# Mutations in a minibinder against an actinomycete transcriptional regulator

The binder covers a largely hydrophobic surface of its target, a transcriptional regulator from Actinomycetes. Helices rich in methionine, valine and leucine lie beside strands bearing aromatic side chains, and the surrounding loops add further aromatic and basic residues.

Target sequence, possibly a single domain: MSDFELSRSTAIDAPAPVVHALINDFHEWVAWSPWEGTDPALQRTYTGPSQGVGATYAWSGNRKAGRGSMRITDSTDREIGIRLEFLKPFKATNDVTFVLVPEGETTAVTWRMTGQRSAVMAAMNKVLHFDKMIGGDFDKGLRQLKARAEADQSA

Starting 79-residue minibinder: SPHLSRPARALINSIRKRLTVSLLRTFAAQSDDPEFKADFALIIKDVQRIYAAAARNDEDPDVVERKAQDAIAGLAFAQ

Modelled complex:
């Protein structure tokens, strides 16, 4: 088993609380998630609190969308932690962190994912470049989060 | 790359197919769970079909890689 880390960053022209609200509530993710539209028949289940620590989102879709869940494990003004679990075809657990650094009316946002990777998965990534694919998804999601946060400056 | 010869494209696709299928079979051997094994059998079949079409159509390895990624995308979140 070896550790892996993947992160992407962007600057958003909106205050940190505006950006935080879009991440801290899984119902808001449909407006910016890079994976929205992958399966038009995706089944979504929201449990626990509506937002913040303990809020849980589960999905079940086609083979590309997969099956899994996310739970907010930590939520401060500067950081939102999410436990990401993939359930089928096999279980995996990753930690997702959004880091928010306010700079006046602008927020620097980093989307980070960490976990452990078996030798077989590390070899698979080397052959098929899954880190590049996921990193591109993170870039797309951050662009859409930026657009949504900047449009949503009614606060 | 757009500059690869037909034999070079075929070689790259062949090597990537063999490595990918071998790794997927190694994954499938992790468990005796019939549902787990059935899921991986479908993924392997899809990958083999993708590479067979690539050989028939002399496809660009980058295009074939994207198709293979999509066929096993559920594994991307298992990392």
């Amino acid at each position: 088993m070896s550790d892996f880390e993947l992160s992407r960053s962007t600057a958003i022209d909106a205050p940190a609380p505006v950006v935080h609200a879009l991440i801290n509530d899984f119902h808001e993710w449909v407006a910016w998630s890079p994976w929205e539209g992958t399966d038009p028949a995706l089944q979504r289940t929201y449990t626990g609190p509506s937002q913040g620590v303990g809020a849980t989102y589960a999905w079940s879709g086609n083979r590309k969308a997969g099956r899994g869940s996310m739970r907010i494990t930590d939520s401060t003004d500067r950081e939102i932690g999410i436990r990401l679990e993939f359930l089928k075809p096999f279980k995996a657990t990753n930690d997702v962190t959004f880091v928010l650094v306010p700079e006046g009316e602008t927020t620097a946002v980093t989307w980070r994912m960490t976990g452990q990777r078996s030798a077989v998965m590390a070899a698979m990534n080397k052959v098929l470049h899954f880190d590049k694919m996921i990193g591109g998804d993170f870039d797309k999601g951050l662009r859409q989060l930026k657009a949504r946060a900047e449009a949503d400056q009614s606060a | 790359s757009p500059h690869l010869s037909r034999p070079a494209r075929a070689l790259i696709n062949s090597i990537r197919k063999r490595l990918t299928v071998s790794l997927l079979r190694t994954f499938a051997a992790q468990s005796d769970d019939p549902e787990f094994k059935a899921d991986f059998a479908l993924i392997i079949k899809d990958v083999q079909r993708i590479y067979a079409a690539a050989a028939r159509n002399d496809e660009d390895p980058d295009v074939v890689e994207r198709k293979a990624q999509d066929a096993i995308a559920g594994l991307a979140f298992a990392q």

The binder has three helices and a short C-terminal tail. All structures and effects described here are computational predictions, not measurements. Each mutant is made from, and compared with, the best binder so far, called the incumbent.

## 1. Binder position 16

Lysine in place of Arg16 comes out ahead in the prediction and becomes the incumbent. Arginine, in helix 1, only grazes target Val127, and lysine grazes both Val127 and His129. Such marginal contacts do not explain the gain.

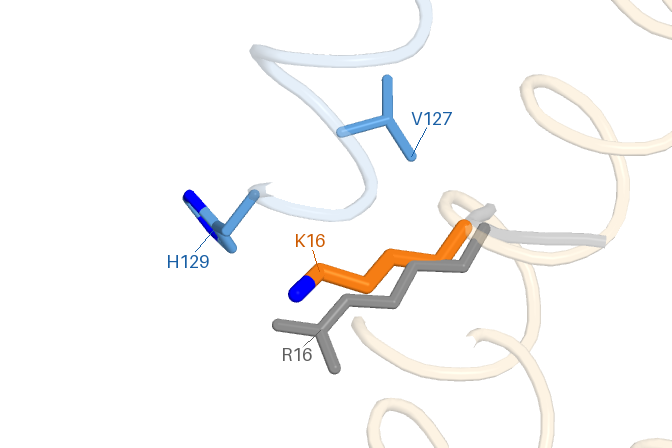
Lysine (orange) in place of Arg16 (gray), with target Val127 and His129 in blue. These views use one predicted model apiece and draw its polar contacts as dashes; the text counts only contacts that most of the models share.

## 2. Binder position 24

Arginine in place of Leu24 is predicted to be deleterious and is dropped. Leucine rests against target Met124, whereas arginine finds no stable partner. The binder shifts, and helix 1 loses contacts with target Phe90, Ala123 and Val127. A charged group probably suits this nonpolar patch poorly.

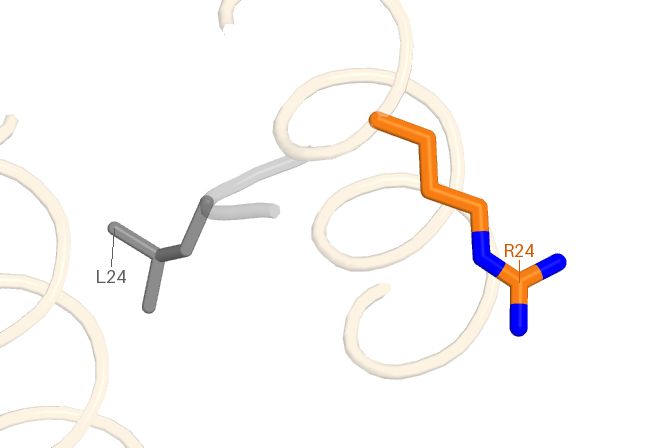
Arginine in place of Leu24, with the old binder superimposed on the new pose.

## 3. Binder position 36

With glutamate in place of Phe36, the design is more likely to bind, by the model, and takes over as incumbent. This helix 2 residue trades packing against target Pro89 and Phe90 for a hydrogen bond to the Lys91 backbone. Binder Asp33 also gains a salt bridge to that lysine, suggesting that this edge of the loop favors polar partners.

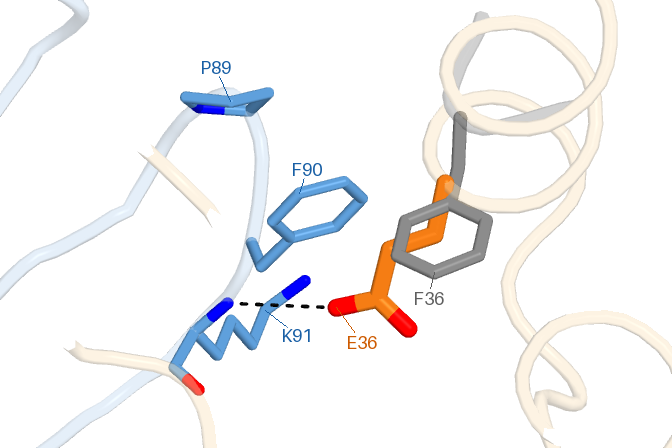
Glutamate in place of Phe36, beside target Pro89, Phe90 and Lys91.

## 4. Binder position 75

Tyrosine in place of Leu75 is predicted to be neutral and is not kept. The pose changes, and this tail residue moves from target Phe90, Met121 and Met124 to Phe130 and Ile134. One hydrophobic patch may compensate for the other.

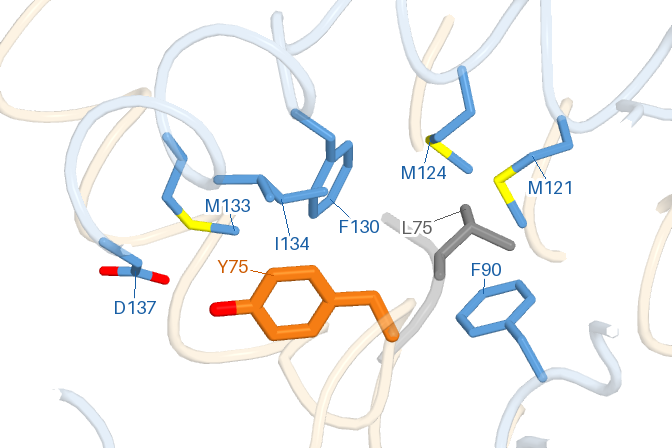
Tyrosine in place of Leu75, among target Phe90, Met121, Met124, Phe130 and Ile134.

## 5. Binder position 78

Aspartate in place of Ala78 comes out level in the prediction, so the incumbent stays. Alanine's contact with target Phe90 gives way to a glancing approach to Lys140. In the shifted pose, binder Phe27 and Ile72 take up Phe90, perhaps offsetting the loss.

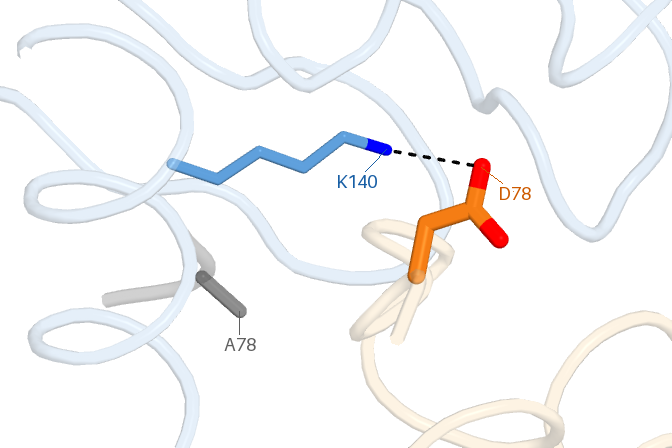
Aspartate in place of Ala78, poses superimposed, near target Lys140.

## 6. Binder positions 23 and 27

Tyrosines in place of Leu23 and Phe27 leave the design about as likely to bind, by the model, and neither is retained. Both keep their predecessors' partners, with Tyr23 adding target Val120 and Tyr27 adding target Phe90. Contacts elsewhere are both gained and lost, and the extra packing brings no net advantage.

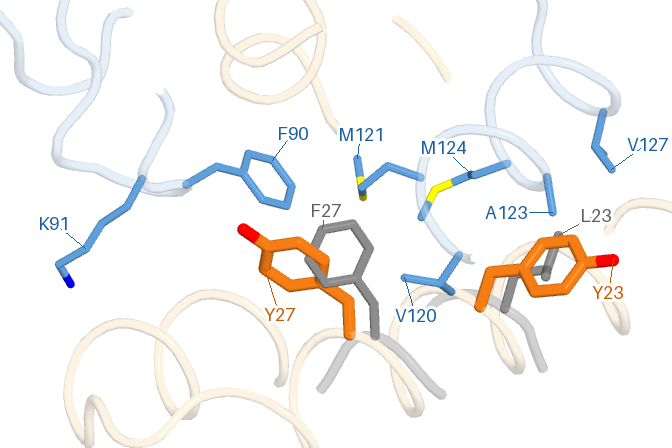
Tyrosines in place of Leu23 and Phe27, with target Phe90, Val120, Met121, Ala123 and Met124.

## 7. Binder position 77

Glutamate in place of Phe77 has a neutral predicted effect and is set aside. The ring nestles against target Trp35, Phe86 and Met113, while glutamate only skims Trp35 and its surroundings. The binder repositions and gains contacts with target Phe90 and Phe130, which may make up the difference.

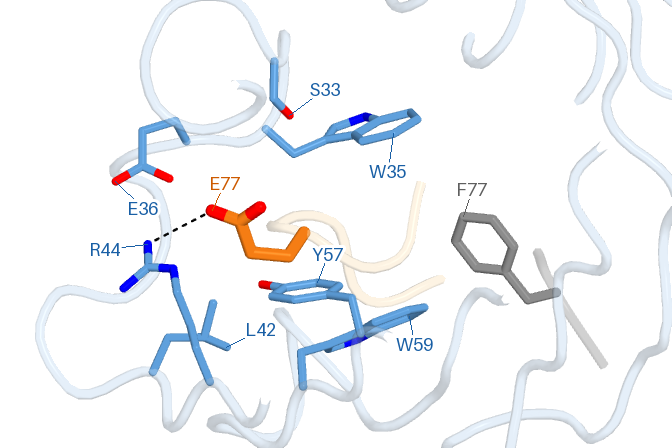
Glutamate in place of Phe77, poses superimposed, near target Trp35, Glu36, Leu42 and Trp59.

## 8. Binder position 79

Serine in place of Gln79 ties in the prediction, leaving the incumbent unchanged. The terminal residue gives up a hydrogen bond to the backbone of target Thr93 and lies loosely near Ser33, Trp35, Tyr57 and Trp59. That bond appears dispensable.

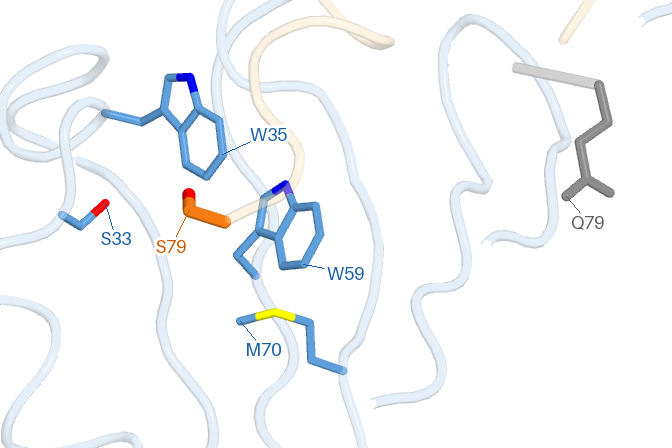
Serine in place of Gln79, poses superimposed, near target Ser33, Trp35, Trp59 and Met70.

## 9. Binder positions 70 and 75

Arginine in place of Asp70, together with glycine in place of Leu75, is predicted to be beneficial, and both are carried forward. In helix 3, position 70 exchanges a salt bridge with target Lys64 for one with Asp137 and also lies against Met133. Gly75 forgoes leucine's hydrophobic contacts but forms a backbone-to-backbone hydrogen bond with target Lys64 as the pose shifts. Glycine's flexibility may help the tail settle, although neither mutation can be credited alone.

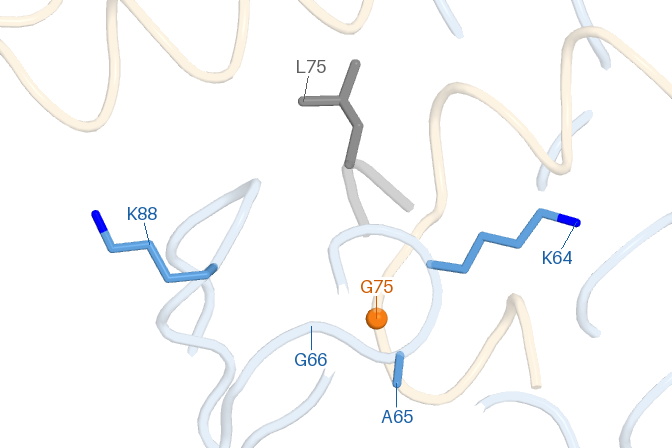
Glycine in place of Leu75, poses superimposed, with target Lys64, Ala65, Gly66 and Lys88.

## 10. Binder positions 23 and 77

The mutant with phenylalanine in place of Leu23 and glycine in place of Phe77 comes out even in the prediction and is not adopted. Phe23 extends leucine's contacts to target Val127, while Gly77 loses nearly all packing in the pocket around target Trp35 and Phe86. The effects may cancel, or both may be small.

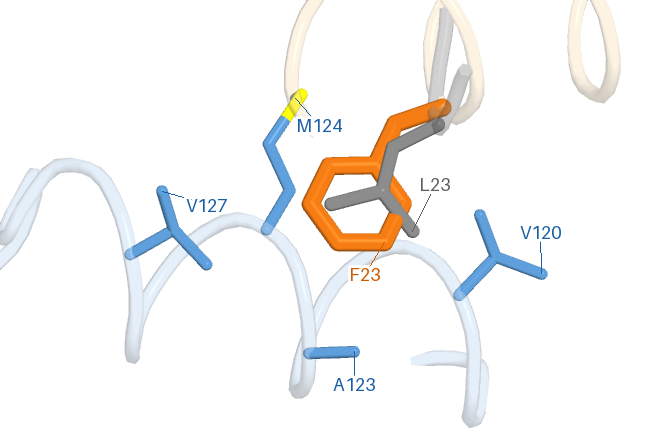
Phenylalanine in place of Leu23, with target Val120, Ala123, Met124 and Val127.

## 11. Binder position 70

Lysine in place of Arg70 makes binding neither more nor less likely, by the model, and arginine stays. Lysine abandons target Met133 and Asp137 and merely brushes Lys64. The Asp137 salt bridge is therefore unlikely to be the sole source of mutant 9's advantage.

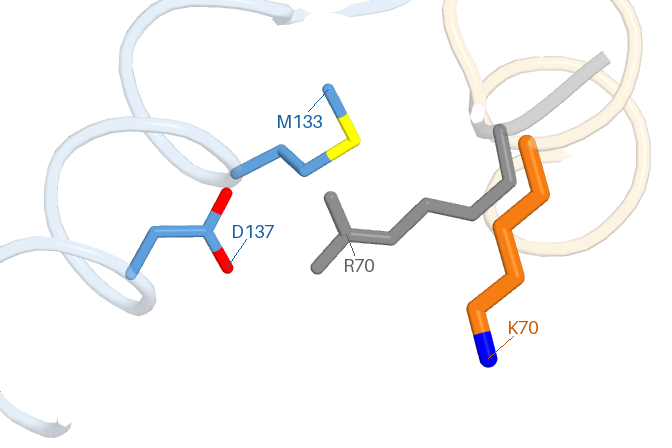
Lysine in place of Arg70, with target Met133 and Asp137.

## 12. Binder position 17

Tyrosine in place of Lys17 is neutral in the prediction and goes no further. Neither side chain engages the target consistently, which probably explains the indifference of this helix 1 site.

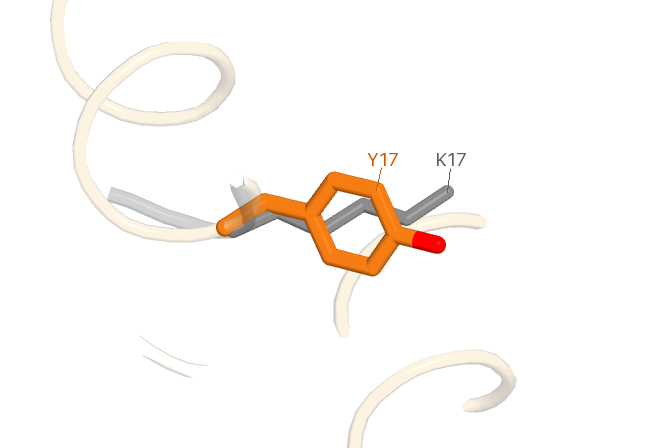
Tyrosine in place of Lys17 on the binder.

## 13. Binder position 27

Arginine in place of Phe27 puts the mutant ahead in the prediction, making it the incumbent. Phenylalanine touches target Phe90, Val120, Met121 and Met124, and arginine keeps only Met121. Elsewhere, binder Gln69 gains packing against target Leu128, and binder Glu36 switches from a salt bridge with target Lys91 to a hydrogen bond with its backbone. These contacts offer no clear reason for the improvement.

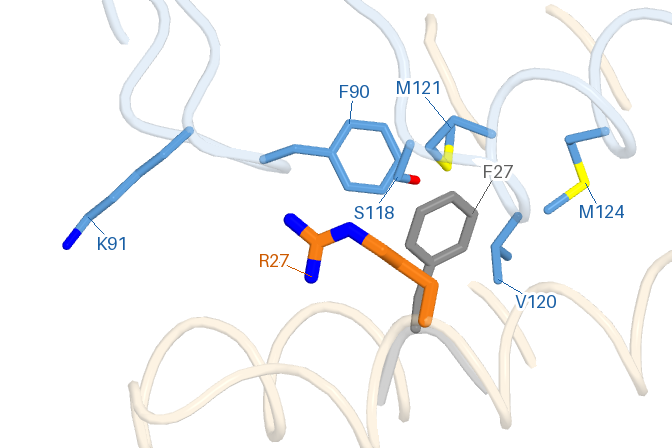
Arginine in place of Phe27, among target Phe90, Val120, Met121 and Met124.

## 14. Binder positions 77 and 79

Tryptophan in place of Phe77 and methionine in place of Gln79 are jointly predicted to be neutral, so the incumbent stands. Trp77 gains target Trp59 and Phe138 but loses Phe86 and Ile134. Met79 reaches target Trp29, Ser33 and Met70 and makes a backbone hydrogen bond to Arg44. Broader tail contact apparently adds little.

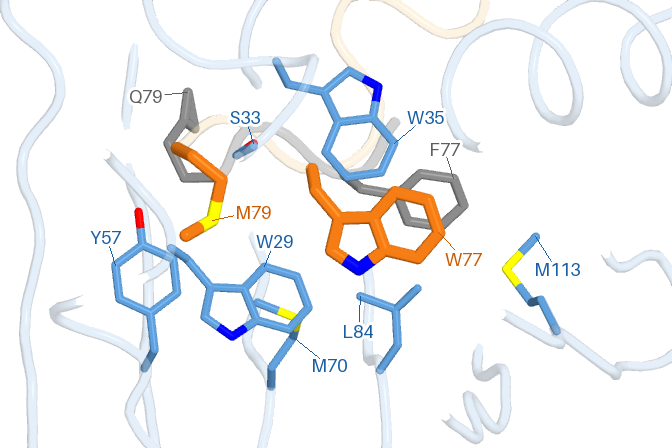
Tryptophan in place of Phe77 and methionine in place of Gln79, with target Trp29, Trp35, Tyr57 and Leu84.

## 15. Binder position 36

Glutamine in place of Glu36 draws level in the prediction and is not kept. The hydrogen bond moves from the backbone of target Lys91 to that of Pro89. A polar group able to reach this loop seems to matter more than a negative charge.

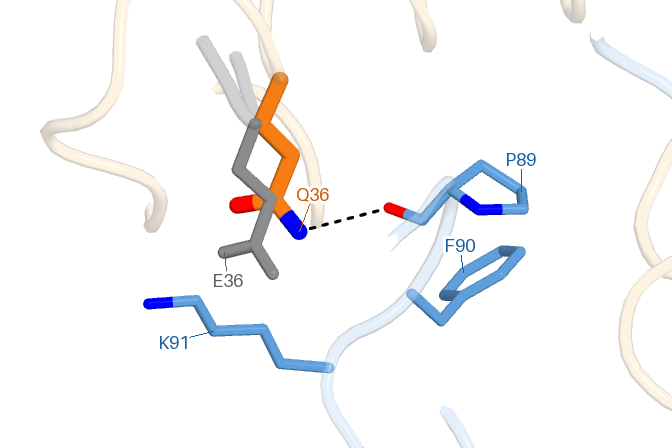
Glutamine in place of Glu36, beside target Pro89, Phe90 and Lys91.

## 16. Binder position 77

With leucine in place of Phe77, binding is about equally likely, by the model, and phenylalanine remains. Leucine preserves contacts with target Trp35, Leu84, Phe86 and Met113, losing only Ile134. As with earlier mutations here, the aromatic ring looks optional.

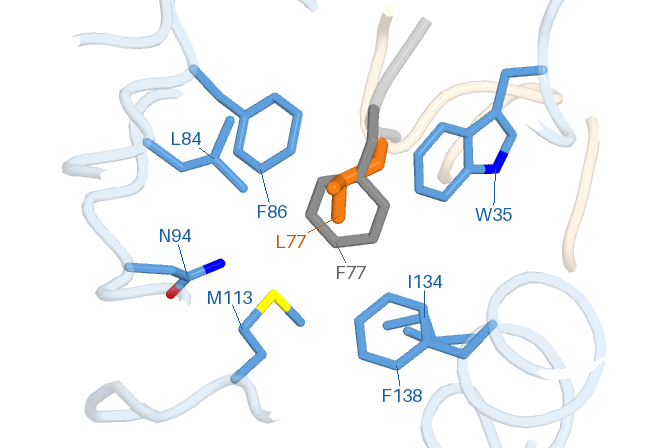
Leucine in place of Phe77, among target Trp35, Leu84, Phe86, Met113 and Ile134.

## 17. Binder positions 46 and 76

Tyrosine in place of Asp46, combined with leucine in place of Ala76, comes out far behind in the prediction and is rejected. Position 46, in helix 2, loses its salt bridge to target Arg63, and position 76 moves from target Phe86 to Phe90 and Met121. The binder shifts, breaking helix 1 contacts with target Val120, Ala123 and Val127 and bringing its Arg27 near the like-charged target Lys126. The lost salt bridge, the added bulk or both could be responsible.

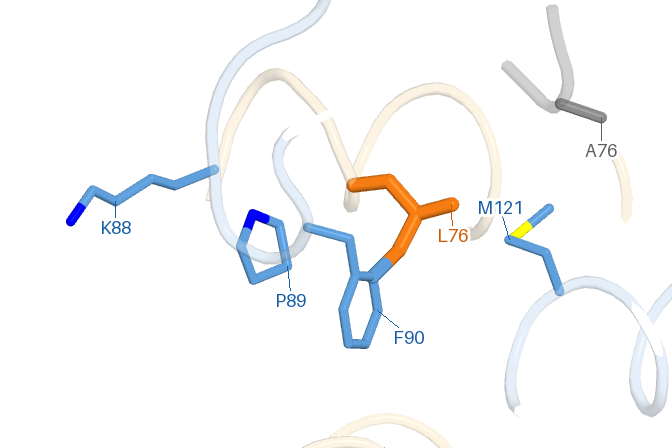
Leucine in place of Ala76, poses superimposed, with target Lys88, Pro89, Phe90 and Met121.

## The final design and what the predictions favor

Mutant 13 is the best design overall and comes out far ahead of the start in the prediction, with a confidently modelled interface. It carries Lys16, Arg27, Glu36, Arg70 and Gly75.

Final sequence: SPHLSRPARALINSIKKRLTVSLLRTRAAQSDDPEEKADFALIIKDVQRIYAAAARNDEDPDVVERKAQRAIAGGAFAQ

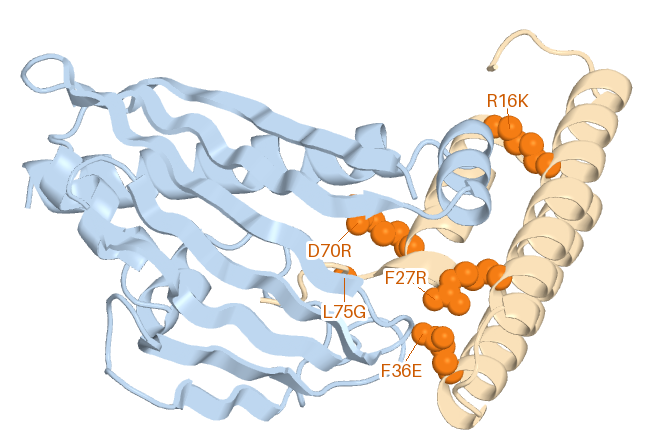
The final complex, with the target pale blue, the binder pale orange and side chains that differ from the start as orange spheres.

The predictions favor a nonpolar face on helix 1, where binder Leu19, Leu23 and Leu24 cover target Val120, Ala123, Met124 and Val127. Position 23 accepts aromatic rings in the combinations tried, while position 27 does better with arginine than phenylalanine. On helix 3, binder Ala68, Ile72 and Ala73 cover target Leu128 and Phe130, supported by hydrogen bonds from binder Glu65 and Gln69.

Around this core, the favored partners are polar. Binder Asp33, Glu35, Asp39 and Asp46 pair with target Lys91, Lys88 and Arg63, and position 36 suits a hydrogen-bonding side chain. A basic residue at 70 is favored in combination with glycine at 75. Tail positions 77 to 79 tolerate varied side chains despite their extensive contacts. The changes to avoid are arginine at position 24 and the pairing of tyrosine at 46 with leucine at 76, both of which loosen helix 1 from the target in the model.